Client: The target is the Antitoxin SocA-like Panacea domain-containing protein.

Target sequence: MVTALNVANNVLERGFSEDIDITPMKLQKLVYLIYKKYYQDTDKILFQDRFEVWKYGPVVRSIYDEFKEFGGNAIKRYSKEKNGSVLIVNEKKAADFRECINAIWDKYKLYDGIPLSAMTHKKGTAWYKAAKRQEPYLSIADIKEEEVFVSA

Starting minibinder sequence: QFIVRLGNRDLSRALEKENMSKKERKRGKRRQRRKTRKEYRRLRKEQKRPYFLFVDTVEELAGQEFAGGGFEGKQEKEVRAAKRFVRRERRR

Folding the sequences together gives this model.
Amino acid sequence: MVTALNVANNVLERGFSEDIDITPMKLQKLVYLIYKKYYQDTDKILFQDRFEVWKYGPVVRSIYDEFKEFGGNAIKRYSKEKNGSVLIVNEKKAADFRECINAIWDKYKLYDGIPLSAMTHKKGTAWYKAAKRQEPYLSIADIKEEEVFVSA
Amino acid sequence: QFIVRLGNRDLSRALEKENMSKKERKRGKRRQRRKTRKEYRRLRKEQKRPYFLFVDTVEELAGQEFAGGGFEGKQEKEVRAAKRFVRRERRR
Repeated sequence: MVTALNVANNVLERGFSEDIDITPMKLQKLVYLIYKKYYQDTDKILFQDRFEVWKYGPVVRSIYDEFKEFGGNAIKRYSKEKNGSVLIVNEKKAADFRECINAIWDKYKLYDGIPLSAMTHKKGTAWYKAAKRQEPYLSIADIKEEEVFVSA
Repeated sequence: QFIVRLGNRDLSRALEKENMSKKERKRGKRRQRRKTRKEYRRLRKEQKRPYFLFVDTVEELAGQEFAGGGFEGKQEKEVRAAKRFVRRERRR
């Protein structure tokens, strides 16, 4: 099963390849937007990890724990498995995923984490609804119903 | 279901790009970083609204508890920079 950290590595690869800085905040929001679009496009969840309701928007805990050492600075490495391997989603075989990550990356790669976080705060988002209900996780159903590309 | 390991061959391709001279690599990266930073600054100036929205939202949430973990110390750097930017823009 694909994990959120595998998807994070696909995003980081693009950042490293294009020399575009990705902070932990930016990474979380890009992964969220990819997850949302994939779910809306395919009616399938991309990974089992849940998005938590944090002050600055949706957060996957495993991604937070992995990269929190970078703080507000650009992430400088991939996440590695215990054996040292870096695992990513195979974009050559996973066409639906490739189309999804390309669309999100092309649109948002130059946005800082702050404007991306602002998008997730807007009324009508899954984050906003879960925060209003004081729930610890975003509702998967609310993510499906959210606007495909939330404008800032 | 499509998990692929980044292996030594993928690292070798990255190292082949780095076989350019150190000056050529450094010059190329500096030019790309300046272009990217210039584009970020332009976007920031042209689209202030997301920063204002973010800061207003975060300030409205002050004192509220969230079920998830909080951002700590170093991650607040981006937020503090955003708050300073908004303060400067609002004084105009």

Consultant: All structures and binding outcomes here are computed predictions, not measurements.

Client: Which way does the binder edit Phe71Ile shift affinity?

Consultant: Neither way; affinity is likely about unchanged. On the binder's third helix, isoleucine keeps target Trp54 but trades Tyr56 for Tyr64, which its backbone also hydrogen-bonds. The exchange may be even, and the starting design remains the incumbent.

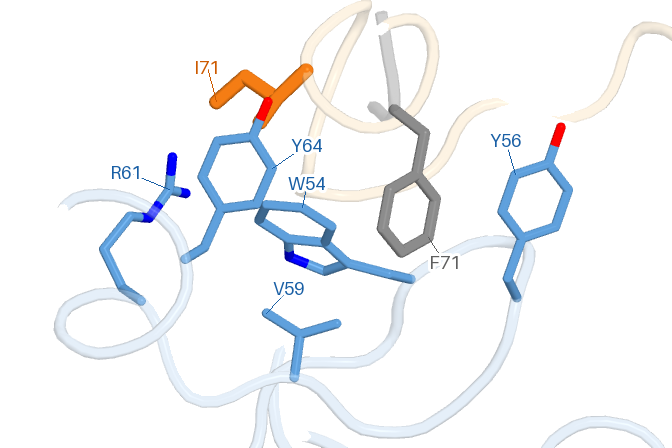
Phe71Ile, with the old side chain gray, the new one orange, and target residues including Trp54, Tyr56 and Tyr64 blue. Here and below, any dashes link polar atoms that lie close in one sampled model; the discussion ignores those that don't recur across predictions.

Client: Is Gln32Arg with Tyr40Ser expected to keep, gain or lose binding?

Consultant: Likely to keep it. Both sit on the second helix. Arg32 forms a salt bridge with target Asp19, while the short Ser40 gives up a hydrogen bond to target Lys26 and most contact with Leu110. These effects may cancel; neither edit is retained.

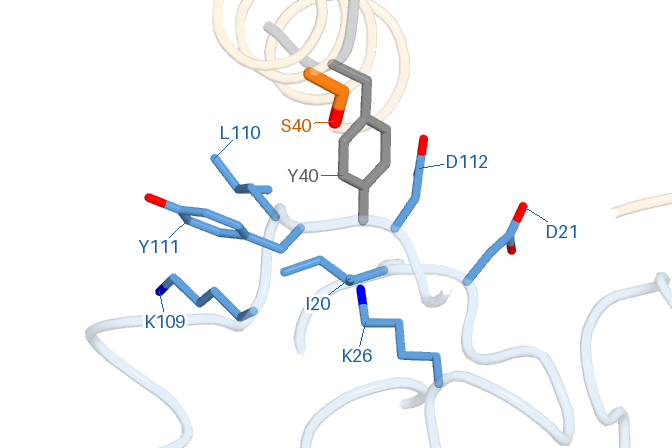
Tyr40Ser beside target Lys26 and Leu110.

Client: Would Arg5Trp with Phe54His compromise the binder's hold?

Consultant: Yes, likely severely, and no reliable bound arrangement emerges. In the incumbent, strand residue Arg5 hydrogen-bonds to target Ser85, and Phe54, on the second helix, nestles among target Tyr56, Ile114, Ser117 and His121. A smaller, more polar histidine may suit that site poorly, but either edit could be responsible.

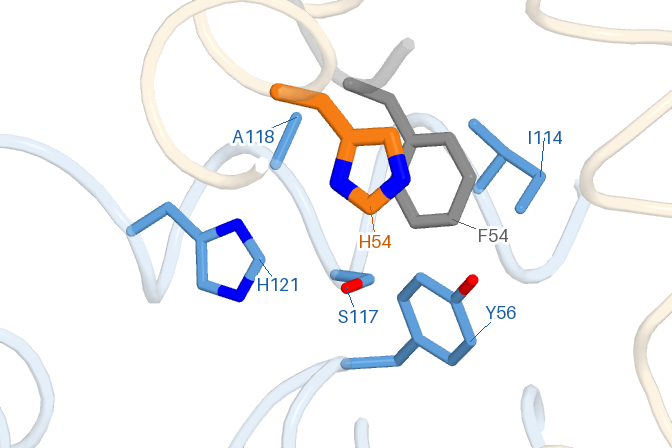
Phe54His among target Tyr56, Ile114, Ser117 and His121.

Client: True or false: Gly68Ile with Val79Tyr binds less tightly than the incumbent.

Consultant: True; predicted binding is far weaker, with no dependable placement. Loop residue Gly68 only grazes target Val53 and Trp54, while Val79, on the third helix, rests against target Tyr56. The loop may need glycine's flexibility, or tyrosine may be too bulky; this step cannot separate them.

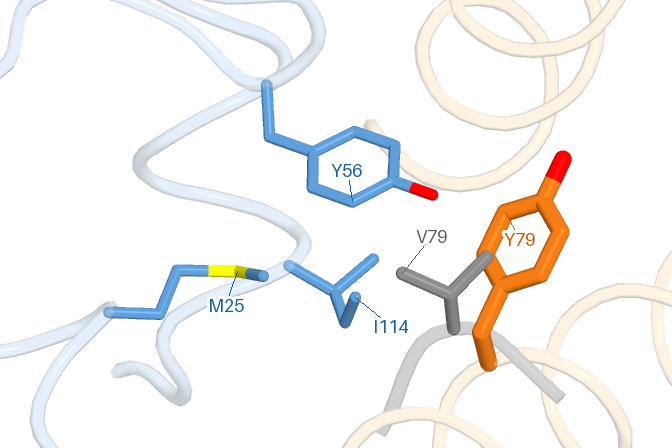
Val79Tyr, overlaid on the incumbent's pose, near target Met25, Tyr56 and Ile114.

Client: Does Tyr40Phe with Phe71Tyr disrupt association?

Consultant: No, predicted association is much the same, so the incumbent stays. Without its hydroxyl, binder residue 40 loses the hydrogen bond to target Lys26. Tyr71 keeps target Trp54 and Tyr56 and adds Val59 and Tyr64, possibly compensating.

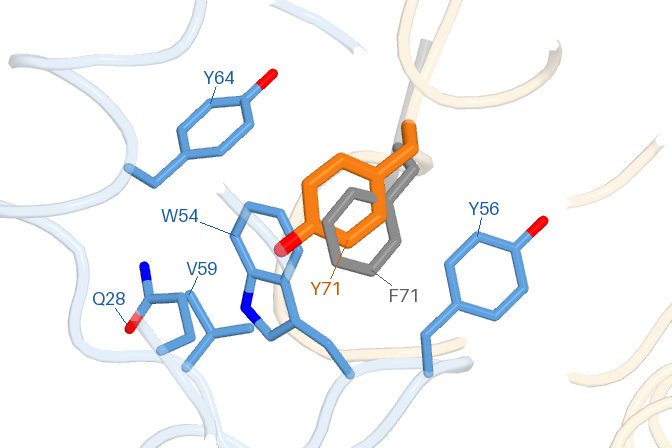
Phe71Tyr beside target Trp54, Tyr56, Val59 and Tyr64.

Client: Is binding gained or reduced with Leu6Val plus Tyr51Arg?

Consultant: Greatly reduced in the prediction, leaving the pose uncertain. The incumbent's Leu6, just past the strand, lies against target Tyr78, Val86 and Ile88. Its second-helix Tyr51 hydrogen-bonds to target Asp112 and covers Ile114 and Pro115. Valine may lack the reach, or arginine may replace the ring poorly.

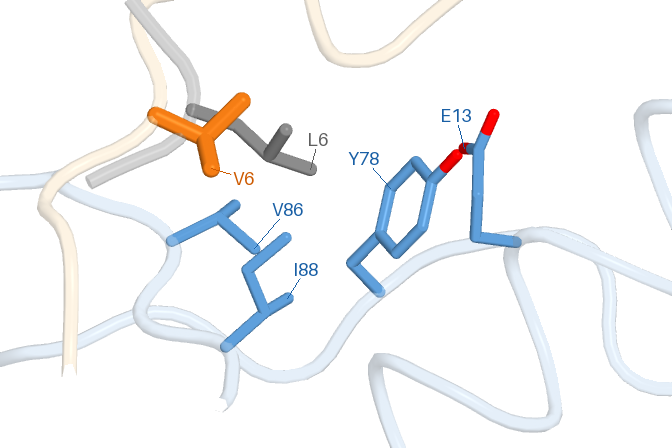
Leu6Val near target Tyr78, Val86 and Ile88.

Client: Predict the direction in which Phe71Lys shifts affinity.

Consultant: Upward; affinity likely rises, making this the incumbent. Lys71 touches target Trp54 and Tyr64, and its backbone hydrogen-bonds to the latter, although target Arg61 brings a like charge close. Binder Ala67 gains backbone hydrogen bonds to target Val53 and Arg61, and binder Glu72 meets target Trp54. Isoleucine makes similar direct contacts without benefit, so the gain may come from these neighbors settling.

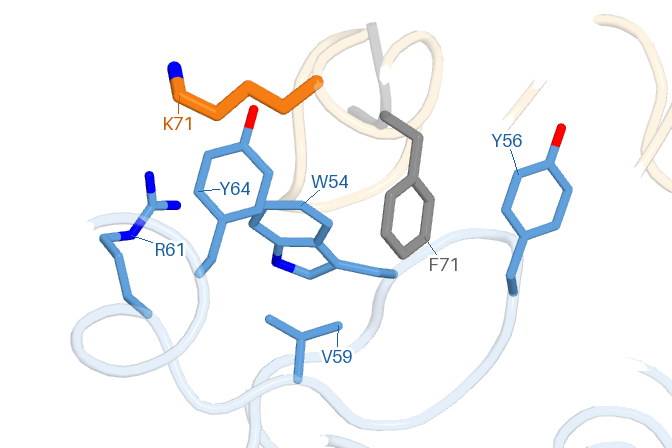
Phe71Lys beside target Trp54, Arg61 and Tyr64.

Client: Should Phe66Thr keep, gain or lose binding?

Consultant: Likely lose it. From the binder's loop, Phe66 spans target Val53, Trp54, Lys55 and Trp127. Threonine reaches only Trp54 and Lys55, suggesting that this patch needs a broad nonpolar side chain. Phe66 stays.

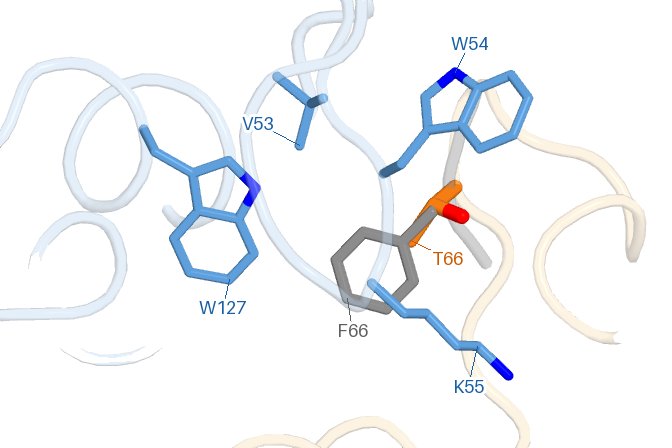
Phe66Thr with target Val53, Trp54, Lys55 and Trp127.

Client: Would Phe2Arg with Leu6Tyr loosen the hold?

Consultant: Yes, probably drastically; the variant has no trustworthy pose. Binder Phe2 and Leu6 flank the strand, pairing backbones with target Asn90 and Val86, and Phe2 leans on target Lys93 and Ala94. Arginine might repel that lysine, or tyrosine might crowd its site, but neither is tested alone.

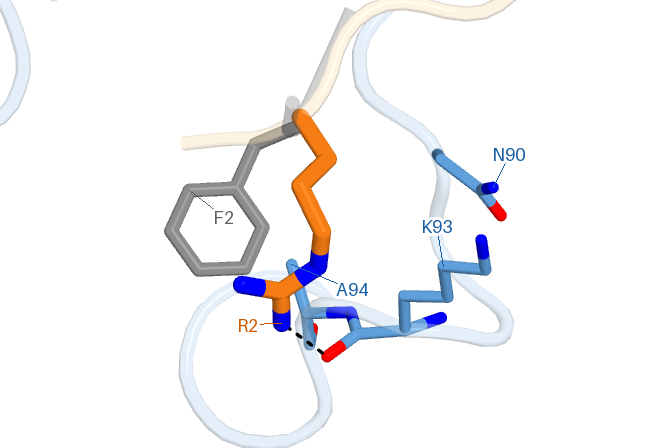
Phe2Arg near target Asn90, Lys93 and Ala94.

Client: True or false: Val79Ile binds less tightly than the incumbent.

Consultant: True, it is predicted to bind less tightly. Both side chains touch target Tyr56, so the contacts do not explain the drop. Limited room would fit both this step and the earlier one containing Val79Tyr.

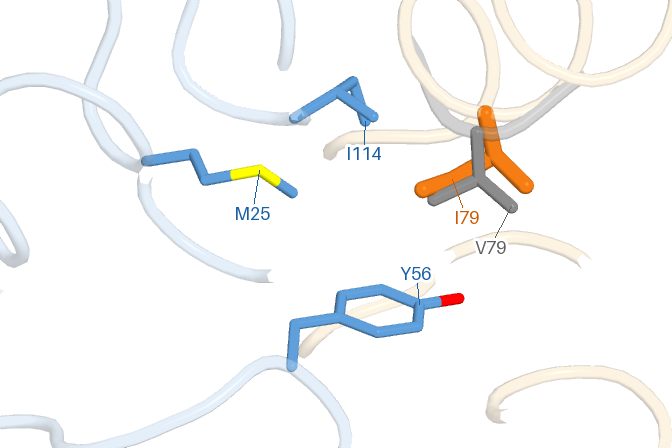
Val79Ile beside target Met25, Tyr56 and Ile114.

Client: Does Lys71Ala disrupt association?

Consultant: No, it is expected to be largely unaffected. Alanine preserves contact with target Trp54 and Tyr64, including the backbone hydrogen bond. Lysine's charge and length therefore seem dispensable, though Lys71 stays in the incumbent.

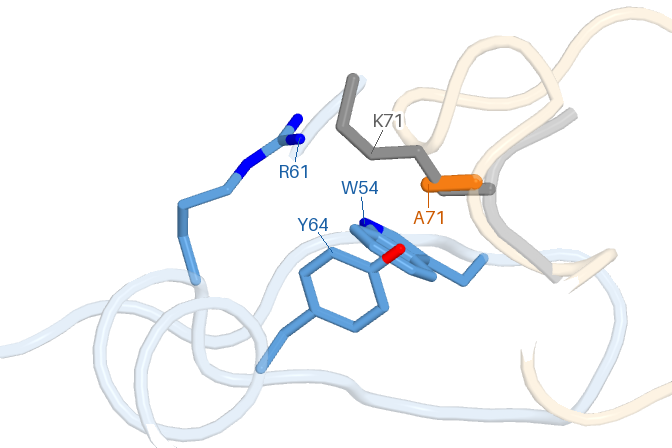
Lys71Ala with target Trp54, Arg61 and Tyr64.

Client: Is binding gained or reduced with Ala67Tyr?

Consultant: Reduced, as modelled. Tyrosine still touches target Pro136, but the backbone hydrogen bonds to target Val53 and Arg61 disappear. The large ring may push the binder's loop out of position, and the edit is dropped.

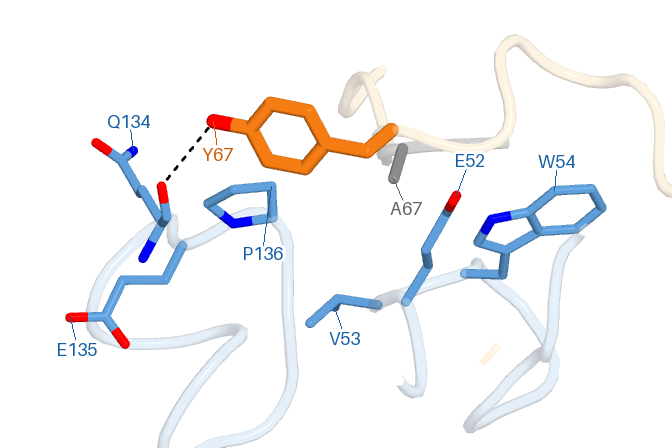
Ala67Tyr near target Val53, Trp54 and Pro136.

Client: Which way does Pro50Leu move affinity?

Consultant: Upward; affinity likely rises sharply, and this becomes the incumbent. Proline touches target Pro115 and Ala152; leucine keeps both and adds Tyr111, Ala118 and Met119. Binder Gln47 also trades its hydrogen bond to target Tyr111 for bonds to the backbone of Leu110 and Asp112. Leucine plausibly fills a hydrophobic patch while relieving the strain of proline within the second helix.

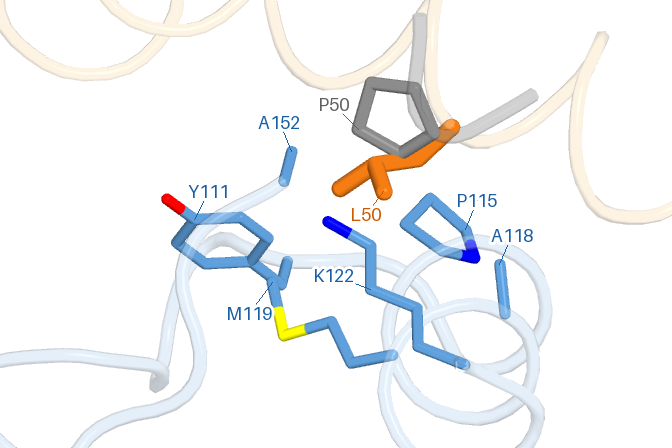
Pro50Leu among target Tyr111, Pro115, Ala118 and Met119.

Client: Is Gln1Arg with Glu78Ala expected to keep, gain or lose binding?

Consultant: Likely to lose it. The binder's first residue hardly reaches the target either way. On the third helix, Glu78 lies against target Met25 and Ile114, whereas alanine merely brushes Ile114. That lost packing may matter, though the pair leaves the cause open.

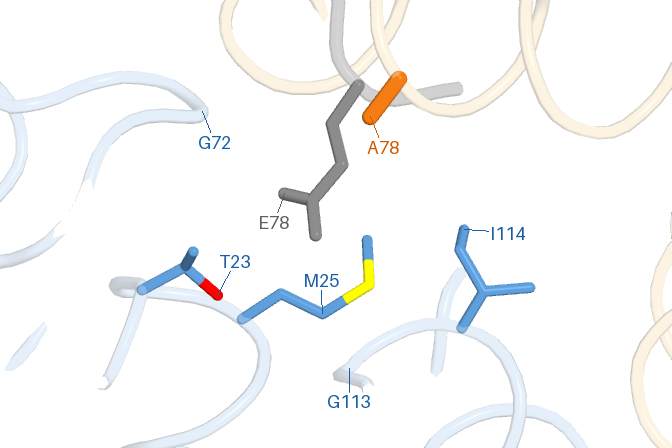
Glu78Ala near target Met25 and Ile114.

Client: Would Ala67Ser compromise the hold?

Consultant: Unlikely; it probably stays about the same. Serine keeps the backbone pairing with target Val53 and hydrogen-bonds to the backbone of Val53 and Pro136, but loses the bond to Arg61. Small residues seem to fit here, and Ala67 remains.

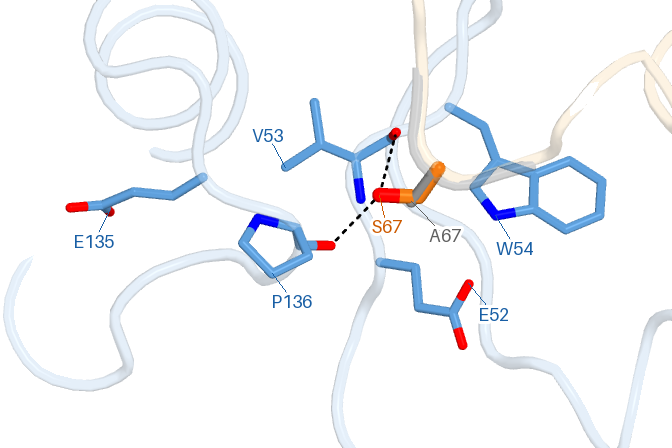
Ala67Ser beside target Val53 and Pro136.

Client: True or false: Leu6Phe with Lys74Gln binds less tightly than the incumbent.

Consultant: False; predicted binding is roughly equal. Phe6 retains target Val86 and Ile88 but loses Tyr78, while Gln74, on the third helix, keeps target Tyr64 and adds Lys68. The changes may balance, and neither is carried forward.

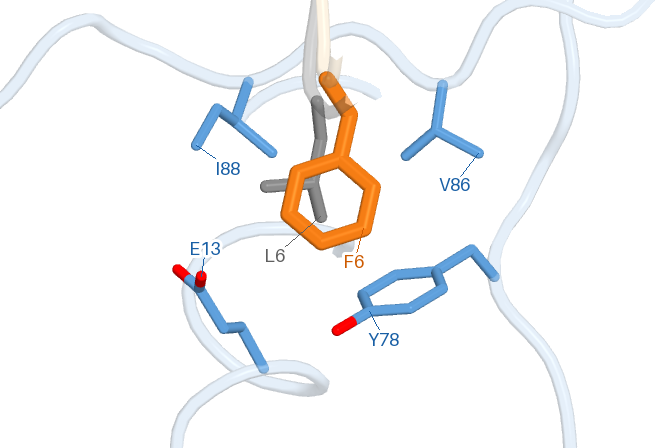
Leu6Phe with target Tyr78, Val86 and Ile88.

Client: Does Thr36Phe with Gln75Trp disrupt association?

Consultant: No, association is predicted to improve, and both are kept. On the second helix, Thr36 scarcely reaches target Leu110, whereas phenylalanine presses against Ile20, Lys109 and Leu110. On the third, Trp75 keeps glutamine's contacts with target Met25 and Tyr56 and adds Pro24, Trp54, Val59 and Tyr64. Both rings plausibly bury nonpolar surface, so neither gets sole credit.

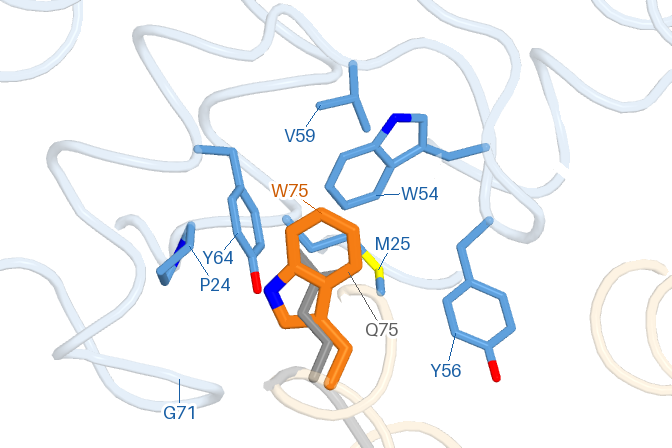
Gln75Trp among target Pro24, Met25, Trp54, Tyr56, Val59 and Tyr64.

Client: Which design ranks highest overall?

Consultant: The one carrying Thr36Phe, Pro50Leu, Phe71Lys and Gln75Trp. It is predicted to bind far better than the start, with a confidently modelled interface.

Its sequence: QFIVRLGNRDLSRALEKENMSKKERKRGKRRQRRKFRKEYRRLRKEQKRLYFLFVDTVEELAGQEFAGGGKEGKWEKEVRAAKRFVRRERRR

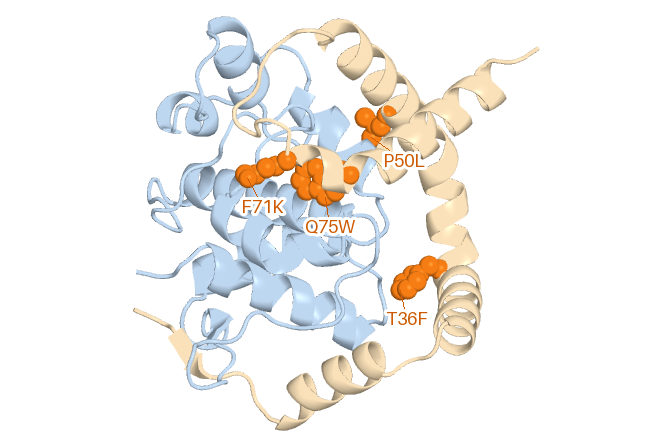
The whole final complex, with the target pale blue, the binder pale orange, and side chains that differ from the start as orange spheres.

Client: What does this target want from a binder?

Consultant: The predictions favor nonpolar bulk where there is room: binder Leu50 against target Tyr111 and Met119, binder Phe66 between target Val53 and Trp127, and binder Phe36 and Trp75, supported only as a pair. They also favor preserving the binder's backbone pairing along residues 2 to 6, plus Tyr51 and Phe54, although that evidence comes from paired edits.

Elsewhere on the binder, they favor alanine or serine at 67, valine at 79, and lysine or alanine at 71, while position 40 appears tolerant. They argue against a bulky ring at 67, a larger side chain at 79, a small polar one at 66, and proline at 50.